# Nanobody variants against a PadR-family transcription regulator

The target is the transcription regulator PadR N-terminal domain-containing protein from Amycolatopsis.

Target sequence: MEISQLLKGVLDLAVLAVLRGEDGYGYDVLRRLRIAGLQEVGDASVYGTLRRLYKAGLLTSYVVPSEEGPHRKYYSLNEPGRQRLEESGQTWRTFATTMNSLLGEAA

Starting nanobody, numbered sequentially along the chain: EVQLVESGGGLVQPGRSLTLSCAASGFTISEYVMGWYRQAPGKQRELVAAIWYDDTYYADSVKGRFTISRDNAKNSIYLQMNSLRPEDTALYYCAAVWDSPSQDYWGQGTQVTVSS

Computed backbone of the complex, before any changes:
């Protein structure tokens, strides 16, 4: 199973988790996901996920004025988004524990 | 073939109003952060106003005097500039900013001069 197929089910969770640590604009979130080990994640998938989560009311956004470059739209995790991260994170932990047990090892 | 074309600049007296327009072609503005910048000679470029979906931003120096708006059907944004001051004199640019730096677009600019 390719990592990209696994990501289709959990990309929302991964994006929310990155934003829990620090606000970010699209390319910054993509970079942080890749640094965390998700090198195969596509840029269009990340940008689309951010916009979908924003439109769903799970993120807020703001622009940061810059003297040297264009204004970037930063995303911030709001309270509904933090709740979604907590719920989805717990679901993932339960799923991961079950899969590790089935595979006959403790991570 | 992507273009942002500003219009509506000119010479006006202090206290008067102008409306700037920016028409986009070659892409659809609805998903972009659309913004107005200005640059006076010898000064740094300044973000004046921005709009994305139902959210807006205004620089403190123009808040209450300038209003940005968007018409997705005309693929255009506007800047209503009221109570103009000599300090508002600048070249005004339209910009479209995407989630990736490689997809940003800029207009050529329209001059606004506020003088007695």
């Amino acid at each position: 199973m390719e990592i990209s197929q696994l990501l289709k089910g959990v990309l929302d969770l991964a994006v929310l988790a990155v934003l829990r640590g620090e606000d970010g604009y699209g390319y910054d979130v993509l970079r942080r996901l890749r640094i965390a080990g998700l090198q195969e994640v596509g840029d269009a998938s990340v940008y689309g996920t951010l916009r979908r989560l924003y439109k769903a009311g799970l993120l807020t956004s703001y622009v940061v004025p810059s003297e040297e470059g264009p204004h970037r739209k930063y995303y911030s995790l709001n309270e509904p988004g933090r709740q979604r991260l907590e719920e989805s994170g717990q679901t993932w932990r339960t799923f991961a524990t079950t899969m590790n047990s089935l595979l006959g090892e403790a991570a | 073939e992507v273009q942002l074309v500003e219009s509506g600049g000119g010479l006006v007296q202090p206290g008067r109003s102008l409306t700037l327009s920016c028409a986009a072609s070659g892409f659809t503005i609805s998903e972009y952060v659309m913004g107005w910048y200005r640059q006076a000679p010898g000064k740094q470029r300044e973000l004046v106003a921005a709009i994305w979906y139902d959210d807006t931003y205004y620089a403190d120096s123009v808040k209450g005097r300038f209003t940005i708006s968007r018409d997705n059907a005309k693929n255009s944004i506007y800047l209503q500039m009221n109570s103009l001051r000599p300090e508002d004199t600048a070249l005004y640019y339209c910009a479209a900013v995407w989630d990736s730096p490689s997809q940003d677009y800029w207009g050529q600019g329209t001059q606004v001069t506020v003088s007695s």

None of these binders has been made or assayed, so all structures and binding effects are computed predictions.

## CDR1 and CDR3 along the target's strand

Round 1 examines V33P with V97I. Binder Val33 rests on target His71 and Lys73, and binder Val97 on target Pro70, His71 and Arg72. Predicted binding is greatly diminished, and the starting design remains the running best. No reliable pose emerges, so contacts cannot explain the loss, and neither edit can be singled out.

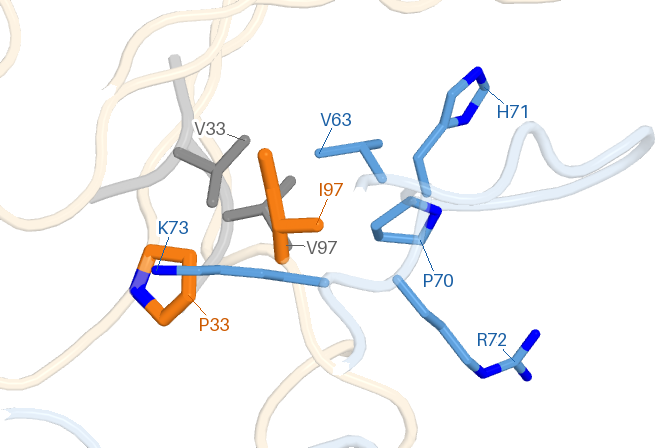
V33P and V97I near target Pro70, His71, Arg72 and Lys73, with old side chains in gray, new ones in orange and target residues in blue. The close-ups each come from a single predicted structure, whose polar contacts are dashed; the discussion ignores those that don't recur across predictions.

Round 2 makes W98G in CDR3, where the tryptophan lies against target Arg51 and its backbone hydrogen-bonds to target Arg72. With this edit, the modelled association seems to improve greatly, and W98G is carried forward. Glycine keeps the backbone bond. Binder Glu31 gains a backbone hydrogen bond to target Lys73, and binder Tyr53 reaches target Ser61 and Tyr75, although some other contacts lapse. Removing the bulky ring may let the loops settle more favorably.

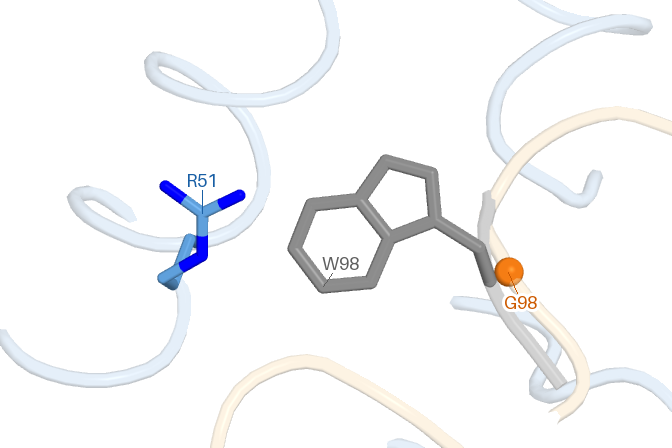
W98G beside target Arg51.

Round 3 makes D99E. Binder Asp99 touches target Tyr47 and shares a backbone-to-backbone hydrogen bond with target Tyr27. In the prediction, the variant looks like neither a better nor a worse binder than the running best, and it is not kept. Glutamate retains those contacts and adds others, including a salt bridge to target Lys73 and a hydrogen bond to target Tyr75. The cost of ordering a longer side chain may offset them.

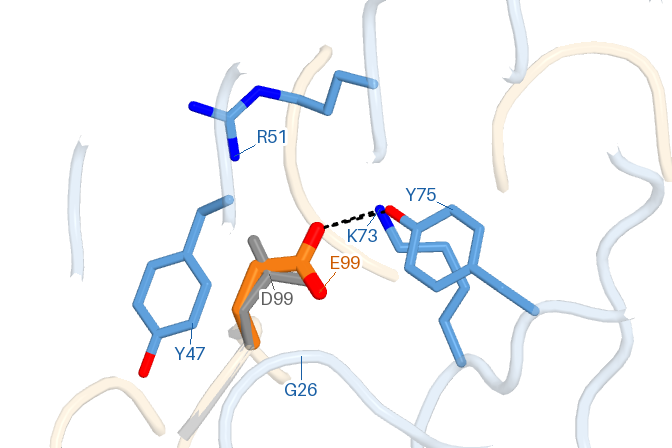
D99E among target Gly26, Tyr47, Arg51, Lys73 and Tyr75.

## CDR2 beside target Tyr54

In round 4, D55K reverses the charge of a binder aspartate that only grazes target Tyr54 and Ser61. Predicted binding goes up, and D55K joins W98G in the running best. The lysine packs against both target residues, while binder Asp54 gains a hydrogen bond to target Tyr54. Lysine's long hydrocarbon stem probably offers a packing surface that aspartate lacks.

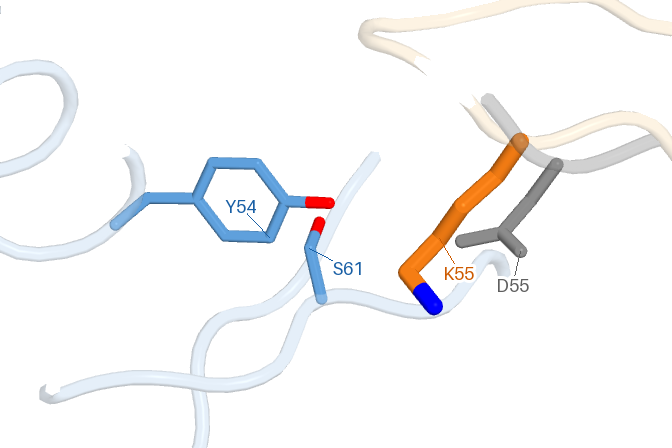
D55K beside target Tyr54 and Ser61.

## CDR3 around target Tyr27 and Arg72

Round 5 combines V97Q and P101D. Binder Val97 sits against target Pro70 and Arg72, and binder Pro101 against target Tyr27 and Arg72. Relative to the running best, the pair makes the computed interaction far weaker and is dropped. The variant cannot be placed on the target with confidence. Polar groups may suit these packing sites poorly, but the two effects are not separated.

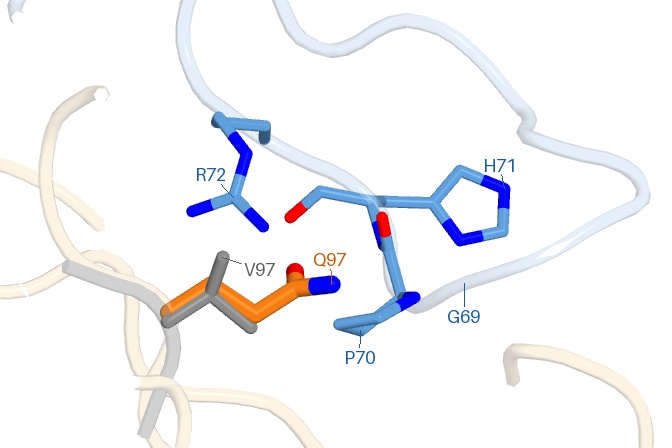
V97Q, with the variant laid onto the earlier design's pose, near target Gly69, Pro70, His71 and Arg72.

Round 6 pairs S100Y with P101W. Both original residues touch target Tyr27 and engage target Arg72, the serine through a backbone hydrogen bond and the proline through packing. Introduced into the binder, the edits give a predicted affinity that is severely compromised, and neither is kept. The tyrosine lies against target Asp43 and Tyr47, while the tryptophan takes over the serine's contacts. Binder Glu31 loses contacts with target Arg51 and Lys73, suggesting that two large rings force the interface to shift.

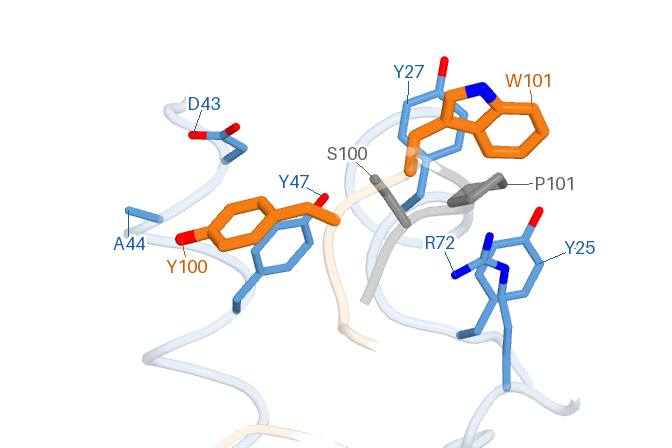
S100Y and P101W near target Tyr27, Asp43, Tyr47 and Arg72.

## Aromatic residues of CDR1 and CDR2

Round 7 examines Y53D. Binder Tyr53 nestles among target Arg51, Tyr54, Ser61 and Tyr75, hydrogen-bonding to the last. Predicted binding is diminished, and the tyrosine stays. Aspartate still touches target Tyr54 and forms a hydrogen bond to target Ser61 and a salt bridge to target Lys73. These apparently fail to repay the lost ring packing and the hydrogen bonds lost by binder Glu31 and Asp54.

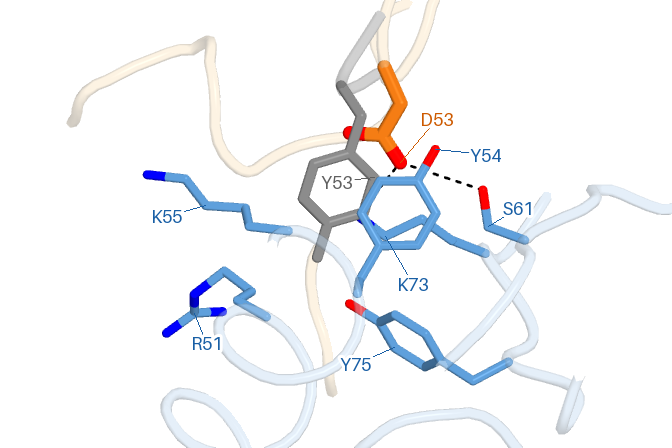
Y53D among target Arg51, Tyr54, Ser61, Lys73 and Tyr75.

Round 8 combines Y53F, at the same site, with Y32F, where the binder's tyrosine only brushes target Lys73. With both hydroxyls removed, the modelled association seems to hold, and the running best is unchanged. Binder Phe32 remains peripheral, and binder Phe53 keeps the ring's packing without the hydrogen bond to target Tyr75. The ring therefore seems to matter more than its hydroxyl.

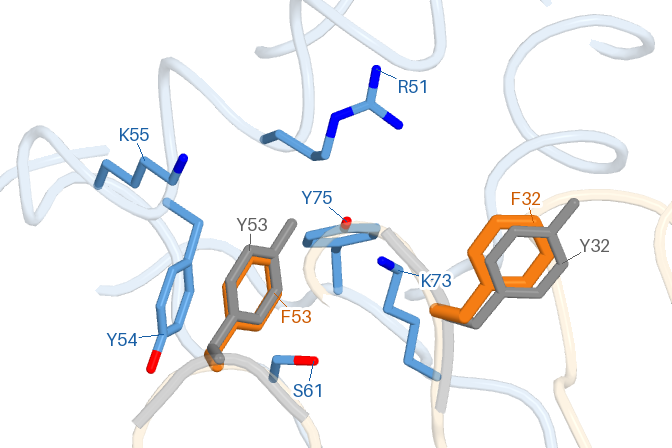
Y32F and Y53F with target Arg51, Tyr54, Ser61, Lys73 and Tyr75.

## CDR2 and CDR3 around target Lys73

Round 9 makes D99L. In the current running best, binder Asp99 forms salt bridges with target Arg51 and Lys73, alongside its contacts with target Tyr27 and Tyr47. The variant looks like a far worse binder in the prediction and is set aside. Leucine keeps the backbone bond and touches target Gly26 and Tyr47, but both salt bridges vanish. Leaving these basic residues without this acidic partner is the likely cost.

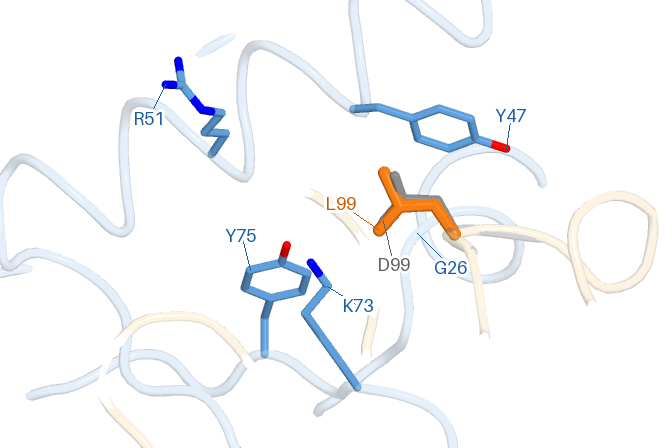
D99L among target Gly26, Tyr47, Arg51, Lys73 and Tyr75.

In round 10, W52N replaces a CDR2 tryptophan that spans target Ser61, Tyr62, Val63 and Lys73 and hydrogen-bonds to that serine. Computed binding goes down sharply, so the tryptophan is retained. Asparagine preserves the hydrogen bond and still meets target Val63 and Lys73, but no longer packs against target Ser61 or Tyr62. Neighboring CDR2 residues lose contacts too. The broad indole surface probably supplies what a hydrogen bond alone cannot.

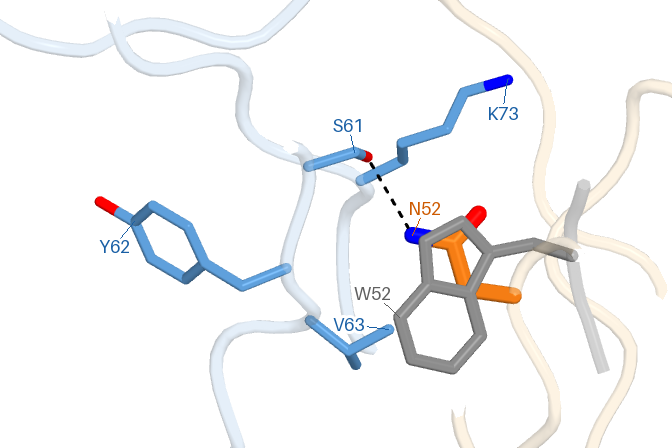
W52N beside target Ser61, Tyr62, Val63 and Lys73.

Round 11 makes D99T, replacing the aspartate that bridges target Arg51 and Lys73. Relative to the running best, the edit makes the predicted interaction much weaker and is discarded. Threonine maintains the contacts with target Tyr27 and Tyr47 but forms neither salt bridge. A small polar group appears to be no substitute for the charge.

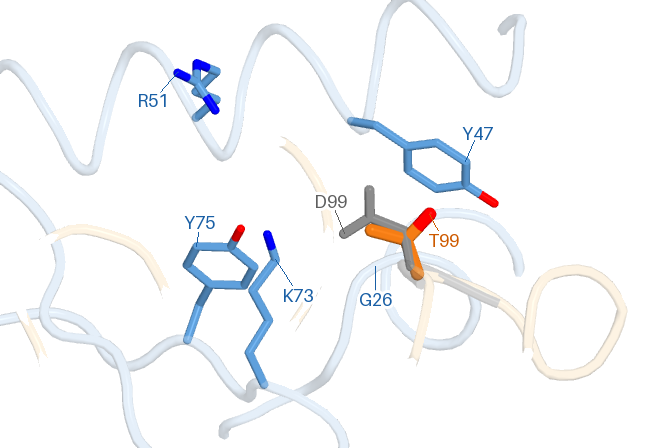
D99T among target Gly26, Tyr47, Arg51, Lys73 and Tyr75.

Round 12 combines Y53L and D99N, altering the ring that meets target Arg51, Tyr54, Ser61 and Tyr75 and the acid that pairs with target Arg51 and Lys73. Together they give an expected affinity that is heavily compromised, and the running best stands. Leucine scarcely reaches target Tyr54 and Ser61, while asparagine keeps the backbone bond to target Tyr27 without the salt bridges. Either loss could contribute.

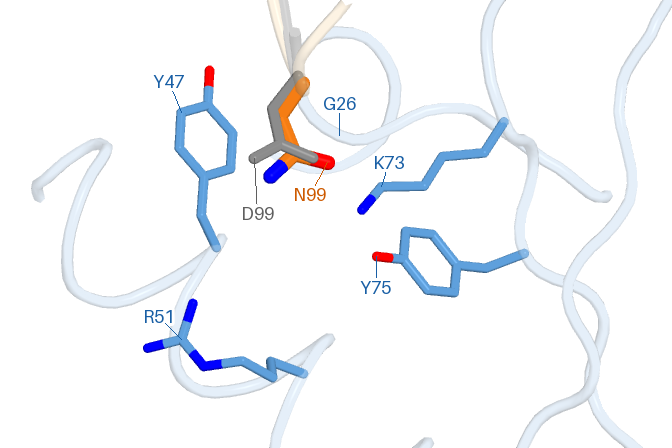
D99N among target Gly26, Tyr47, Arg51, Lys73 and Tyr75.

Round 13 examines D99I, again at the binder's partner for target Arg51 and Lys73. Modelled binding is greatly diminished, and the aspartate stays. Isoleucine contacts target Gly26, Tyr27 and Tyr47 as leucine does at this position, and binder Ser100 loses its backbone bond to target Arg72. Neutral side chains of different shapes fare alike here, which points to the missing charge.

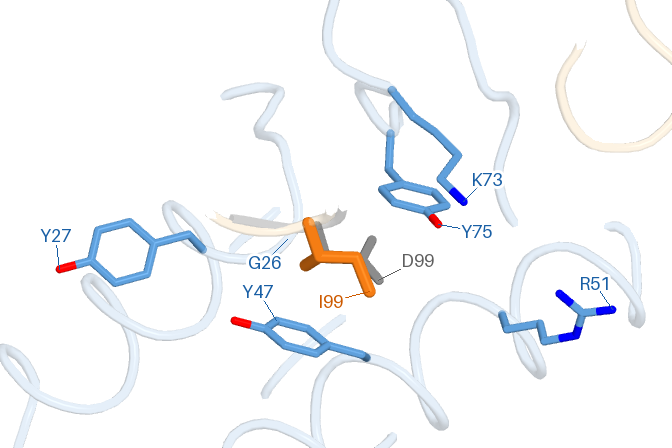
D99I among target Gly26, Tyr27, Tyr47, Arg51 and Lys73.

## CDR3 near target Tyr47, and the edge of CDR2

Round 14 makes Q103M, where the binder's glutamine has only a glancing contact with target Tyr47. With this edit, the computed association seems to hold, and the running best is unchanged. Methionine is just as marginal, which suggests a tolerant position, although binder Pro101 loses its packing against target Arg72.

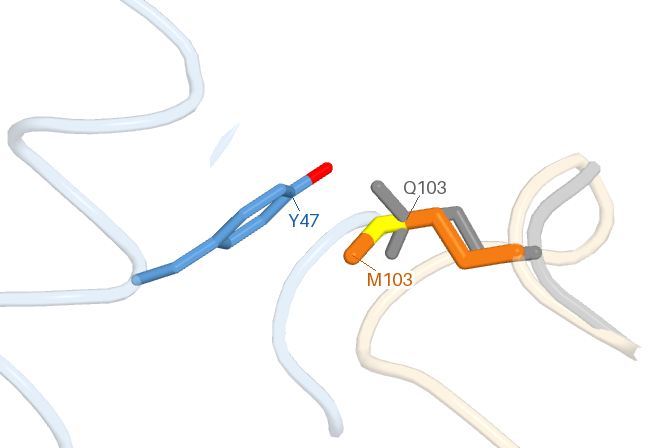
Q103M beside target Tyr47.

Round 15 makes S100Y alone. Binder Ser100 touches target Tyr27 and makes a backbone hydrogen bond to target Arg72. The variant is predicted to be a worse binder than the running best and is not kept. Tyrosine lies against target Tyr27 and Tyr47, but the backbone bond is lost, perhaps because the ring displaces the loop. The larger drop in round 6 suggests that P101W adds a penalty in that pairing.

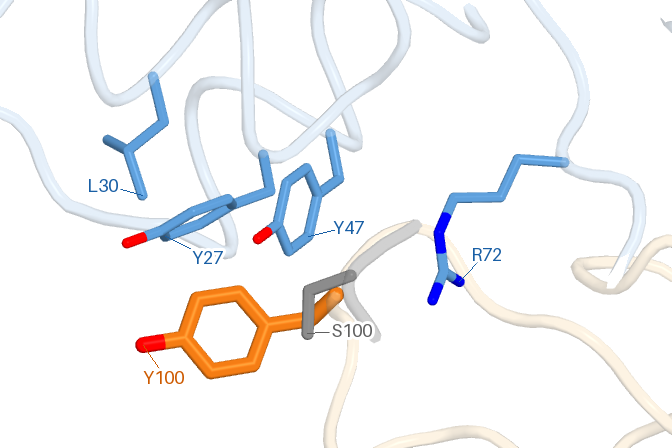
S100Y near target Tyr27, Leu30, Tyr47 and Arg72.

Round 16 pairs Y57L with D99E. Binder Tyr57 has no consistent target contact, while binder Asp99 engages target Tyr27, Tyr47, Arg51 and Lys73. Predicted binding goes up, and both edits are kept. Leucine only skims target Val63 and His71. Glutamate preserves the backbone bond and both salt bridges, adds packing against target Lys73 and Tyr75, and hydrogen-bonds to the latter. Its reach may help, but D99E alone is neutral in round 3, before D55K, so neither edit can take the credit.

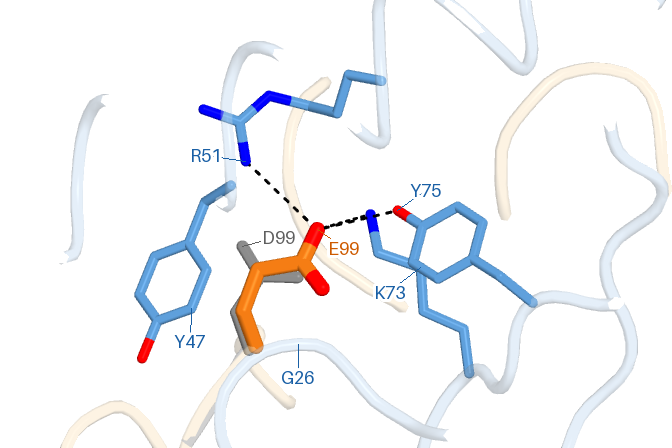
D99E among target Gly26, Tyr47, Arg51, Lys73 and Tyr75.

## The whole interface

The best design overall carries D55K, Y57L, W98G and D99E. It is predicted to bind far better than the start, and its interface is modelled with confidence.

Final sequence: EVQLVESGGGLVQPGRSLTLSCAASGFTISEYVMGWYRQAPGKQRELVAAIWYDKTLYADSVKGRFTISRDNAKNSIYLQMNSLRPEDTALYYCAAVGESPSQDYWGQGTQVTVSS

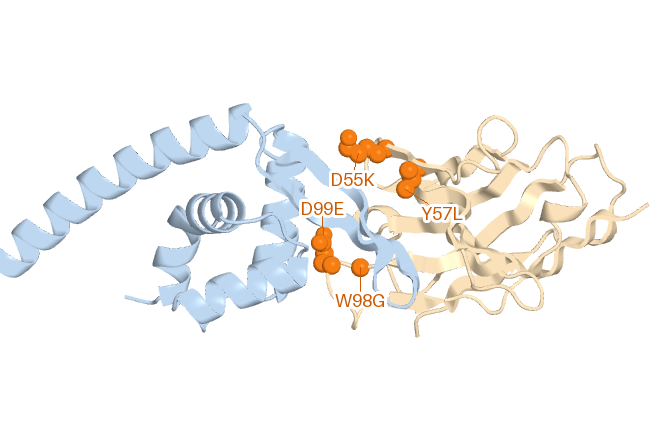
The final complex, with the target in pale blue, the binder in pale orange and the side chains that differ from the start as orange spheres.

The predictions favor an acid at binder position 99, facing target Arg51 and Lys73, and glycine over tryptophan at position 98. In CDR2 they favor tryptophan at 52 against the target's strands, an aromatic ring at 53, and lysine over aspartate at 55. Leucine at binder position 57 is supported only together with Glu99, while positions 32 and 103 appear to tolerate the edits tried.

The predictions also favor keeping binder Ser100 and, on the weaker evidence of paired edits, Val33, Val97 and Pro101. They argue against neutralizing position 99, replacing the rings at 52 and 53 with small polar side chains, and crowding positions 100 and 101 with large aromatics.